# Editing an antibody Fv against HdeA

The target is the acid stress chaperone HdeA from Gammaproteobacteria: MKKLTLALFISGFALSAQASEYPAKCKELIDLTFEAAELQPEIKAQLGMTKEEMLKVSEDAWKTMSDADKQSALAGCKAAAEQQKQVVEALKAQKK

The starting Fv, numbered sequentially along each chain: VH: EVQLVESGGGLVQPGKSLKLSCEASGFISFFSTDHWVRQAPGRGLESVAYIDLTGSIKKYADAVKGRFTVSRDNAKNLLFLQMNILKSEDTAMYYCARNGGRRSYWGQGTMVTVSS VL: DIQMTQSPSSLPASLGDRVTINCQASQDIGYFLNWYQQKPGKAPKLLIYYADKLADGVPSRFSGSGSGRDSSFTISSLESEDIGSYYCQQLRSLPGTFGPGTKLEIK

In silico complex, binder last:
Amino acid sequence: MKKLTLALFISGFALSAQASEYPAKCKELIDLTFEAAELQPEIKAQLGMTKEEMLKVSEDAWKTMSDADKQSALAGCKAAAEQQKQVVEALKAQKK
Amino acid sequence: EVQLVESGGGLVQPGKSLKLSCEASGFISFFSTDHWVRQAPGRGLESVAYIDLTGSIKKYADAVKGRFTVSRDNAKNLLFLQMNILKSEDTAMYYCARNGGRRSYWGQGTMVTVSS
Amino acid sequence: DIQMTQSPSSLPASLGDRVTINCQASQDIGYFLNWYQQKPGKAPKLLIYYADKLADGVPSRFSGSGSGRDSSFTISSLESEDIGSYYCQQLRSLPGTFGPGTKLEIK
């Protein structure tokens, strides 16, 4: 009766808002990389794009990735962000 | 001075293994995608392997899947290609390449010859 | 896997000519396409990235256009140093696949 019609509607629309967005940890990694590059101008030239360009390319690539690759990339971003924090800290100490 | 230098090529018998290395000097290794690309004598370019900037994603050409493994050591700025169960059709110049948007860096290549 | 084709496979041309090389993908690759030049005995050199953007240090006579399945590469006025082979590469599906190449000869 009424329950069958309602279940069809709810299951059809519930998850459209769960489209995966580019992870905050990967954005943080990009931010830290450009922070390191600002402390070392010769390294900045090696990046070959602005932060805005890198974000856009990374966000576009993310949309084409499988769920398994997205999960692996997120784990990689987490570990690399921790390492990149140490690089930035070391570069700040050298500036002294 | 930024440069990539491949090493580890040579003459090897079918069924044997080789490990190629690519040393990157003068780079920030954390924000480039790295590739192994090969070229058989007189032939075109063929992608072999891809590894993302963190080493968390690795992709392979069908011809080498299950036999070759790509890896990286970002602390040492090294890229590797472990090649197992080599076949005569793996004979090629092997290049490492690093992409950074407006710039792409390539080594000079290392020759691998698989022959009895 | 995404197949790439290129035409022509061989291209004789005269100095000063406008040269166009075409690349076609088996499916939509968006703007994920690079163009490379390779001279005999040397590693490839990036000319165009993201379909239509000029790589650093590349002369403005080189250009790229197109998206989706059809892309082209143009040299507006051929110079003697442009001899070599030219390859497109899609980067939508990894590892990226190359086209078969176009050999450009001056004459």

All structures and binding outcomes here are computed predictions, not measurements.

## Variant 1

The edit I to H at heavy position 57 is predicted to destabilize the complex. Heavy I57 packs against target D69, whereas the histidine variant cannot be placed reliably, so the cause is uncertain. The starting design remains the parent sequence.

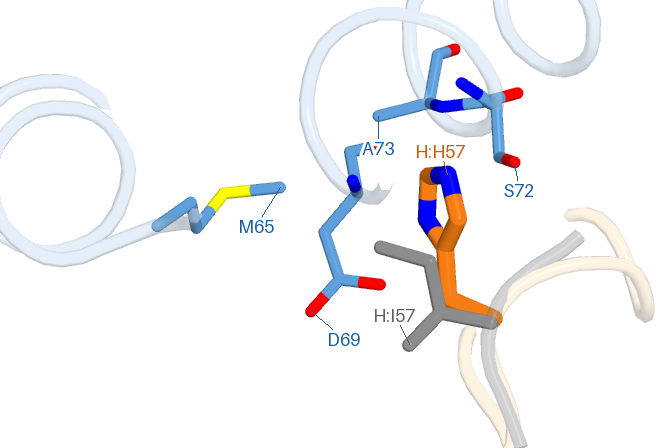
Heavy I to H at 57, overlaid on the parent's pose near target D69 and A73, with the old side chain gray, the new orange and target residues blue. Only one of the repeated predictions is pictured each time, with dashes for its possible hydrogen bonds; the discussion ignores those that don't recur across predictions.

## Variant 2

Changing F to L at heavy position 30 leaves predicted stability about the same. Phenylalanine only grazes target Q83 and Q84, and leucine grazes Q84 in a shifted pose. This peripheral position apparently does not need a ring. The parent sequence stays.

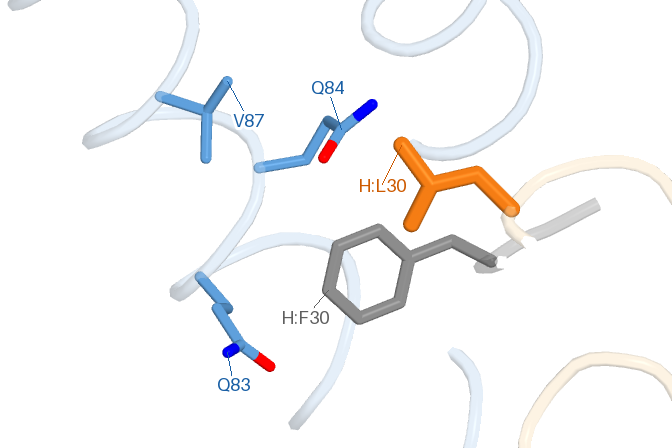
Heavy F to L at 30, with target Q83, Q84 and V87.

## Variant 3

Two heavy edits, G to S at position 100 and R to K at 103, are predicted to stabilize the complex. Heavy G100 only brushes the target loop at G48 and M49, but serine hydrogen-bonds to the G48 backbone through both its backbone and its hydroxyl. Heavy K103 keeps arginine's bond to the target A45 backbone and adds packing on G48.

Glycine leaves its backbone accessible, so both edits plausibly exploit target G48, though the pose also shifts. This becomes the parent sequence.

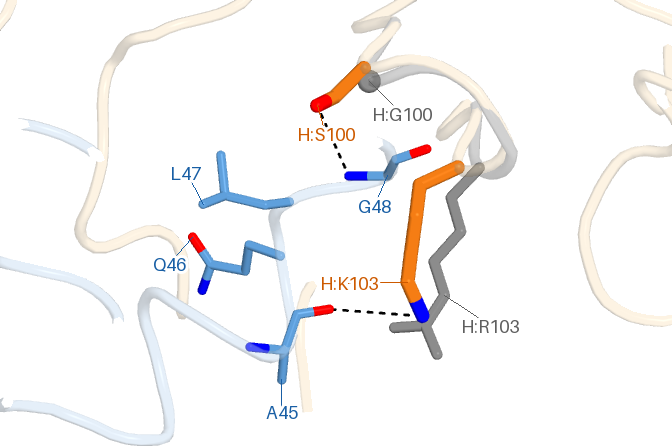
Heavy G to S at 100 and R to K at 103, with target A45 through G48.

## Variant 4

With heavy S to V at position 100 and Y to V at 105, predicted stability hardly moves. Valine at 100 loses both bonds to target G48, and position 105 loses faint contact with target A45 and Q46. As the pose shifts, heavy R102 moves its backbone bond from target G48 to L47 and packs against M49, which may compensate. Neither edit is kept.

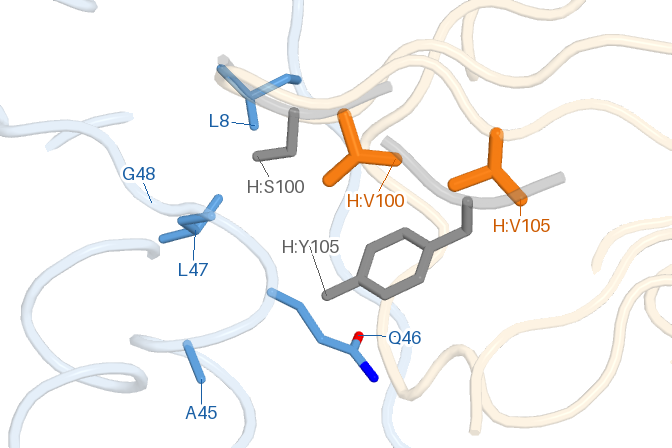
Heavy S to V at 100 and Y to V at 105, with target A45 through G48.

## Variant 5

Heavy L to Q at position 53, S to N at 100 and S to G at 104, with light A to G at 55, are predicted to stabilize the complex. Heavy N100 keeps serine's bonds to target G48, adds one to the Q46 backbone and packs against L47. Its amide seems suited to bridging backbone groups.

Heavy position 53 gives up packing on target L29, while heavy 104 and light 55 have no lasting contact before or after. No edit is isolated, and all four enter the parent sequence.

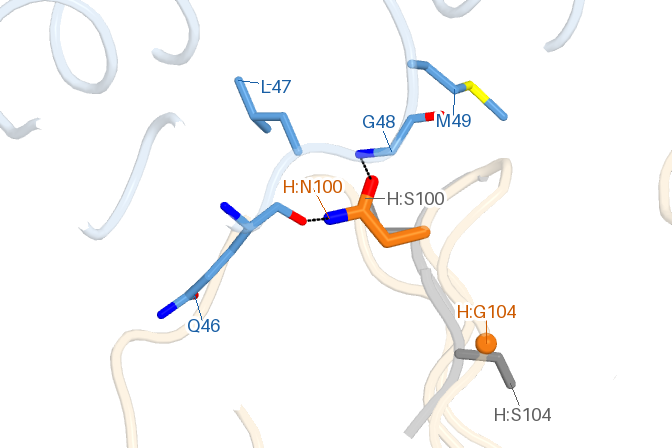
Heavy S to N at 100 and S to G at 104, with target Q46 through M49.

## Variant 6

Four heavy edits, F to L at position 27, S to I at 56, G to Y at 101 and R to Q at 102, are predicted to destabilize the complex strongly. Heavy I56 gains packing on target S72, and heavy Y101 on target M49, M54 and V57. However, heavy L27 loses packing on target I43 and a bond to Q46, while heavy Q102 and N100 each lose a bond to target G48. The added bulk may disturb the fit between the loops. The parent sequence stands.

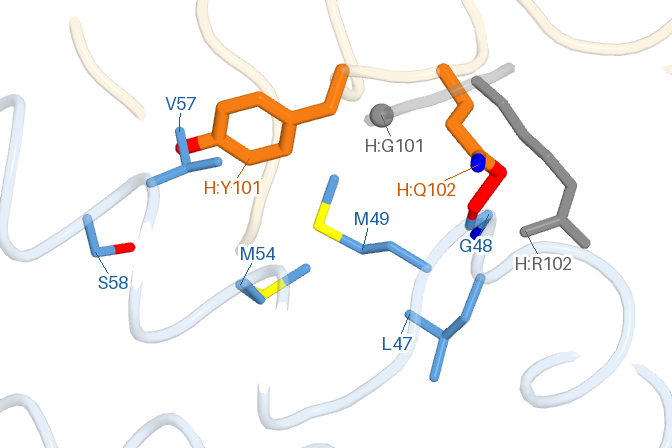
Heavy G to Y at 101 and R to Q at 102, with target G48, M49, M54 and V57.

## Variant 7

Destabilization of the complex is predicted for heavy S to I at position 56 with R to K at 102. Like serine, isoleucine only skims target S72 and G76. Lysine keeps the charge, the packing and the backbone bond at target G48, but loses arginine's side-chain bond there. Either edit could be responsible, and both are dropped.

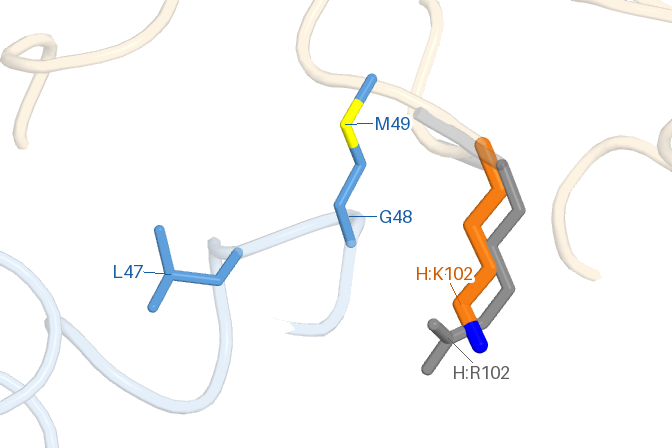
Heavy R to K at 102, with target L47, G48 and M49.

## Variant 8

On its own, S to N at heavy position 29 is predicted to stabilize the complex. Serine has no lasting contact, and asparagine only brushes target I43 and Q46, so the benefit may be indirect. Heavy I28 gains packing on target E42 and takes over from heavy F27 in bonding to target Q46, while heavy K103 regains its bond to target A45. The edit joins the parent sequence.

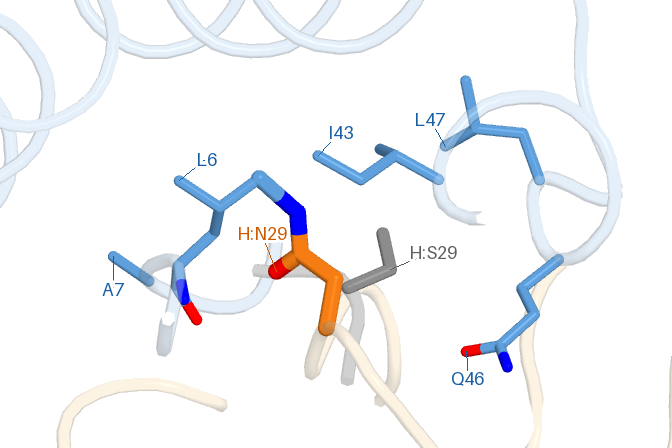
Heavy S to N at 29, with target I43, Q46 and L47.

## Variant 9

Changing N to Y at heavy position 100 is predicted to destabilize the complex sharply. Asparagine bonds to the target Q46 and G48 backbones and packs against L47, whereas tyrosine makes only a backbone bond to G48. Since the smaller valine is tolerated in variant 4, the ring is probably a poor fit. Asparagine stays.

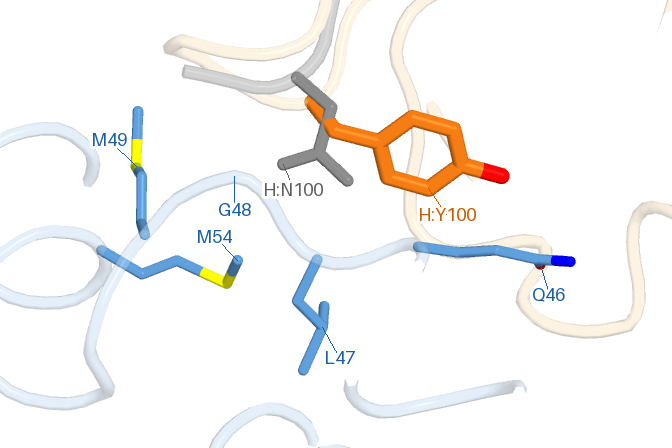
Heavy N to Y at 100, with target Q46 through M49.

## Variant 10

Heavy N to S at position 29 and K to I at 59 are together predicted to destabilize the complex greatly. No reliable pose emerges. Position 29 merely reverts to a residue that earlier parents carry, so suspicion falls on heavy K59, whose salt bridge with target D69 isoleucine cannot form. Neither edit is kept.

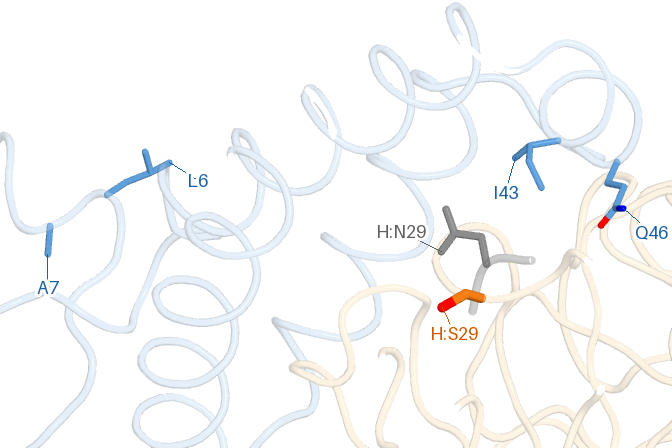
Heavy N to S at 29, with target I43 and Q46.

## Variant 11

For heavy T to L at position 33 with K to Y at 59, the prediction is strong destabilization of the complex. The pose is again uncertain. Heavy T33 has no lasting target contact, while tyrosine removes the charge that pairs with target D69. This supports a role for the salt bridge, although leucine could also disturb its own loop. The parent sequence is unchanged.

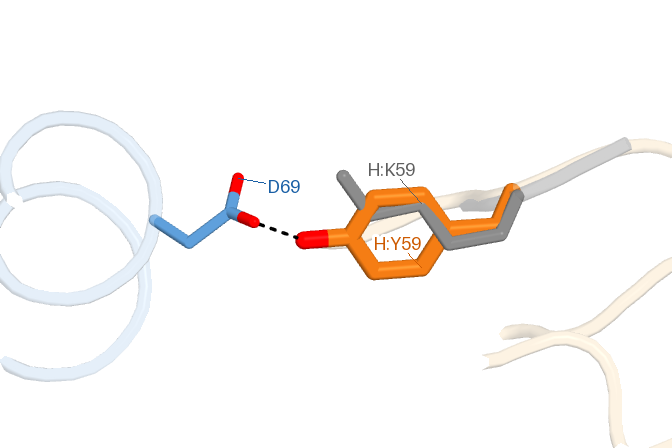
Heavy K to Y at 59, with target D69.

## Variant 12

The heavy edits I to R at position 28 and T to I at 54 are predicted to destabilize the complex severely. In the parent sequence, heavy I28 packs against target E42 and I43, and heavy T54 against target G76. Arginine may suit that packing poorly, or isoleucine may crowd the helix, but without a trustworthy pose neither explanation can be checked. Both edits are dropped.

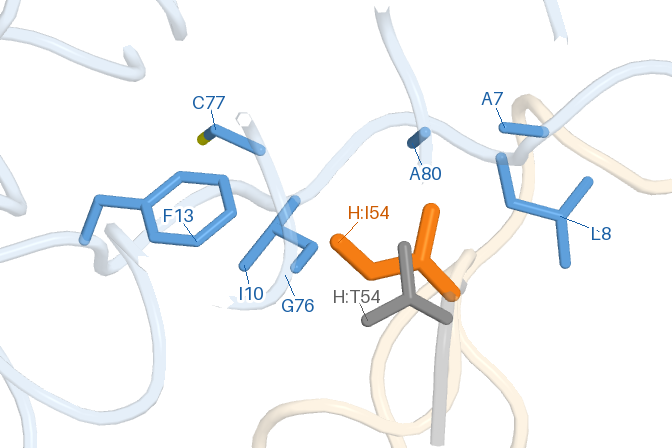
Heavy T to I at 54, overlaid on the parent's pose near target G76, C77 and A80.

## Variant 13

Heavy I to V at position 28 with N to S at 29 has little effect on predicted stability. Valine preserves the packing on target E42 and I43 and the backbone bond to Q46, so a smaller branched side chain appears sufficient. Heavy S29 adds its own backbone bond to target Q46, perhaps offsetting the loss of asparagine. The parent sequence is retained.

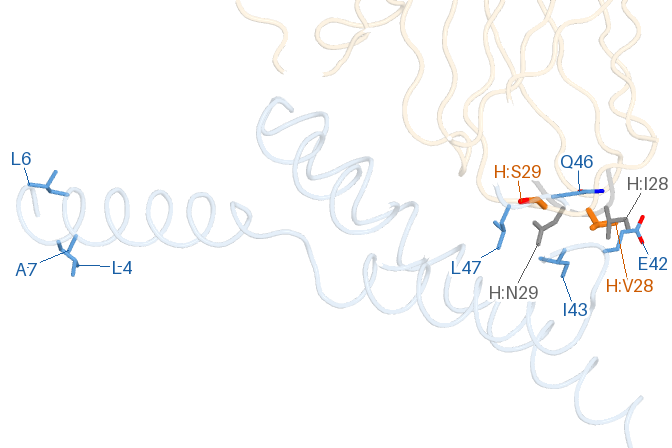
Heavy I to V at 28 and N to S at 29, with target E42, I43 and Q46.

## Variant 14

Heavy N to L at position 99 and K to F at 103 are predicted to stabilize the complex greatly. Phenylalanine packs against target Q46, L47 and G48 as lysine does, but gives up the bond to A45. Heavy R102 also loses its side-chain bond to target G48.

The contacts alone do not explain the gain. A flat ring may cover this loop better than a flexible, charged chain, or position 99, which has no lasting contact either way, may help shape heavy CDR3. Both edits pass into the parent sequence.

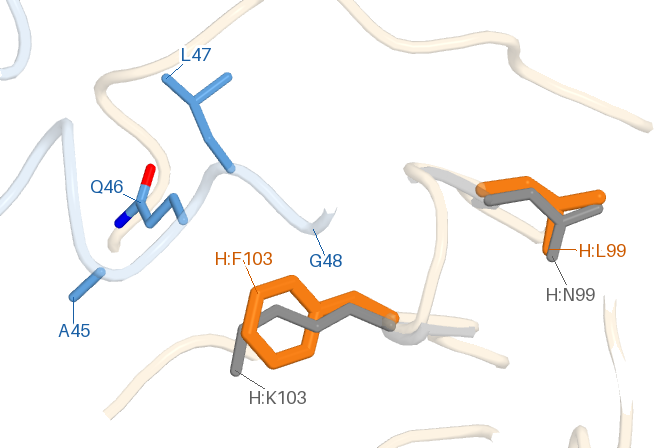
Heavy N to L at 99 and K to F at 103, with target A45 through G48.

## Variant 15

A large destabilization of the complex is predicted for R to T at heavy position 102. Threonine keeps the backbone bond to target G48 and adds a side-chain bond, but loses the packing there, and heavy N100 stops packing against target L47. Variants with glutamine or lysine here also fare worse, alongside other edits, hinting that arginine's length and guanidinium group both matter. Arginine stays.

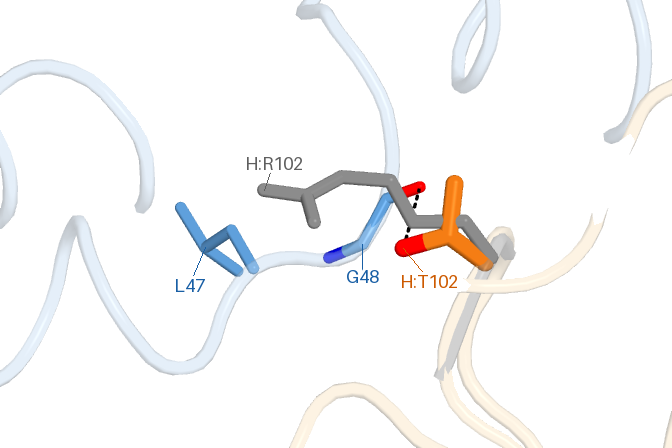
Heavy R to T at 102, with target L47 and G48.

## Variant 16

Together, heavy I to V at position 57 and N to T at 100 are predicted to destabilize the complex. Valine still packs against target A73 but trades D69 for S72, and heavy S56 loses its bond to target S72. Threonine keeps the packing on target L47 but bonds to that residue's backbone instead of G48's. Both side chains may fall short in reach, and neither is kept.

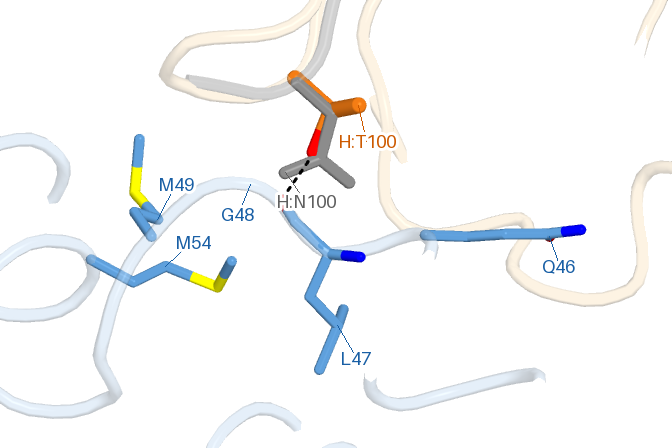
Heavy N to T at 100, with target Q46 through M49.

## Variant 17

Heavy I to F at position 28, F to S at 31 and I to Y at 57, with light Y to I at 50, are predicted to destabilize the complex. The new rings reach further, heavy F28 to target Q40 and heavy Y57 to target M65 and S72. But heavy S31 loses packing on target L29, I30 and T33, and light I50 exchanges packing on target V57 and a bond to D60 for contact with M49. These losses plausibly outweigh the gains. The parent sequence stays.

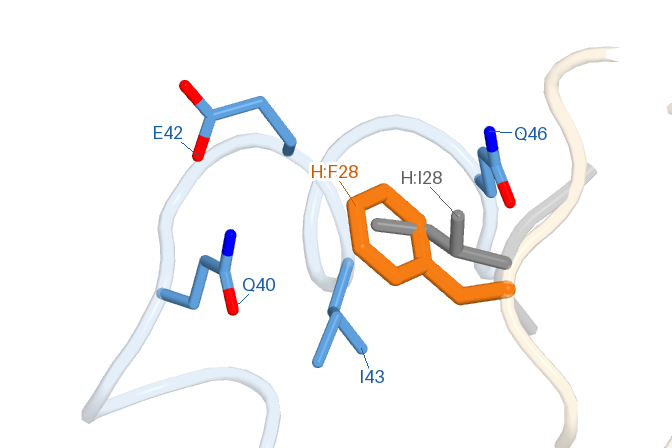
Heavy I to F at 28, with target Q40, E42, I43 and Q46.

## The best design

Variant 14 is best overall and is predicted to form a far more stable complex than the starting design. It carries heavy N29, Q53, L99, N100, F103 and G104, and light G55.

Its sequence is: VH: EVQLVESGGGLVQPGKSLKLSCEASGFINFFSTDHWVRQAPGRGLESVAYIDQTGSIKKYADAVKGRFTVSRDNAKNLLFLQMNILKSEDTAMYYCARLNGRFGYWGQGTMVTVSS VL: DIQMTQSPSSLPASLGDRVTINCQASQDIGYFLNWYQQKPGKAPKLLIYYADKLGDGVPSRFSGSGSGRDSSFTISSLESEDIGSYYCQQLRSLPGTFGPGTKLEIK

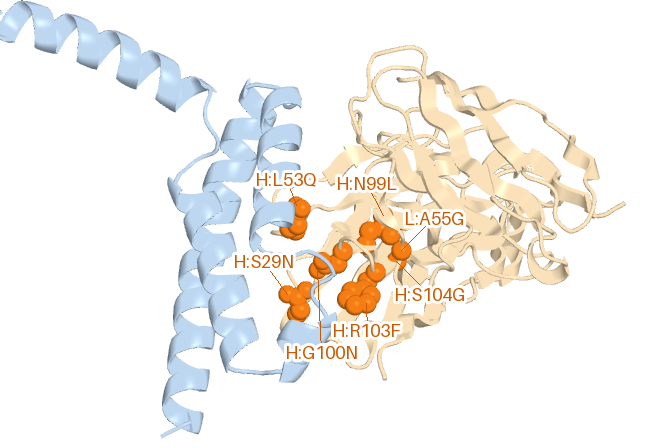
The final complex, with the target pale blue, the Fv pale orange and side chains that differ from the start as orange spheres.

## What the predictions favor

The predictions favor a close fit of heavy CDR3 to target Q46, L47 and G48. This means asparagine at 100 for backbone hydrogen bonding, arginine at 102 and phenylalanine at 103, the last tested only alongside leucine at 99. Heavy CDR1 does well with a branched aliphatic residue at 28 against target E42 and I43, asparagine at 29, and phenylalanine at 31 on target L29, I30, T33 and M54.

In heavy CDR2, the favored design keeps a compact T54 against target G76, with I57 packing on target D69 and a positive K59 pairing with it. Light Y50 supplies a ring for target V57 and a hydroxyl for D60, though it is never edited alone.

The clearest edits to avoid are heavy histidine at 57, tyrosine at 100 and threonine at 102. Removing the charge at heavy 59 also looks risky, as does gaining contacts at the expense of the existing fit around target G48.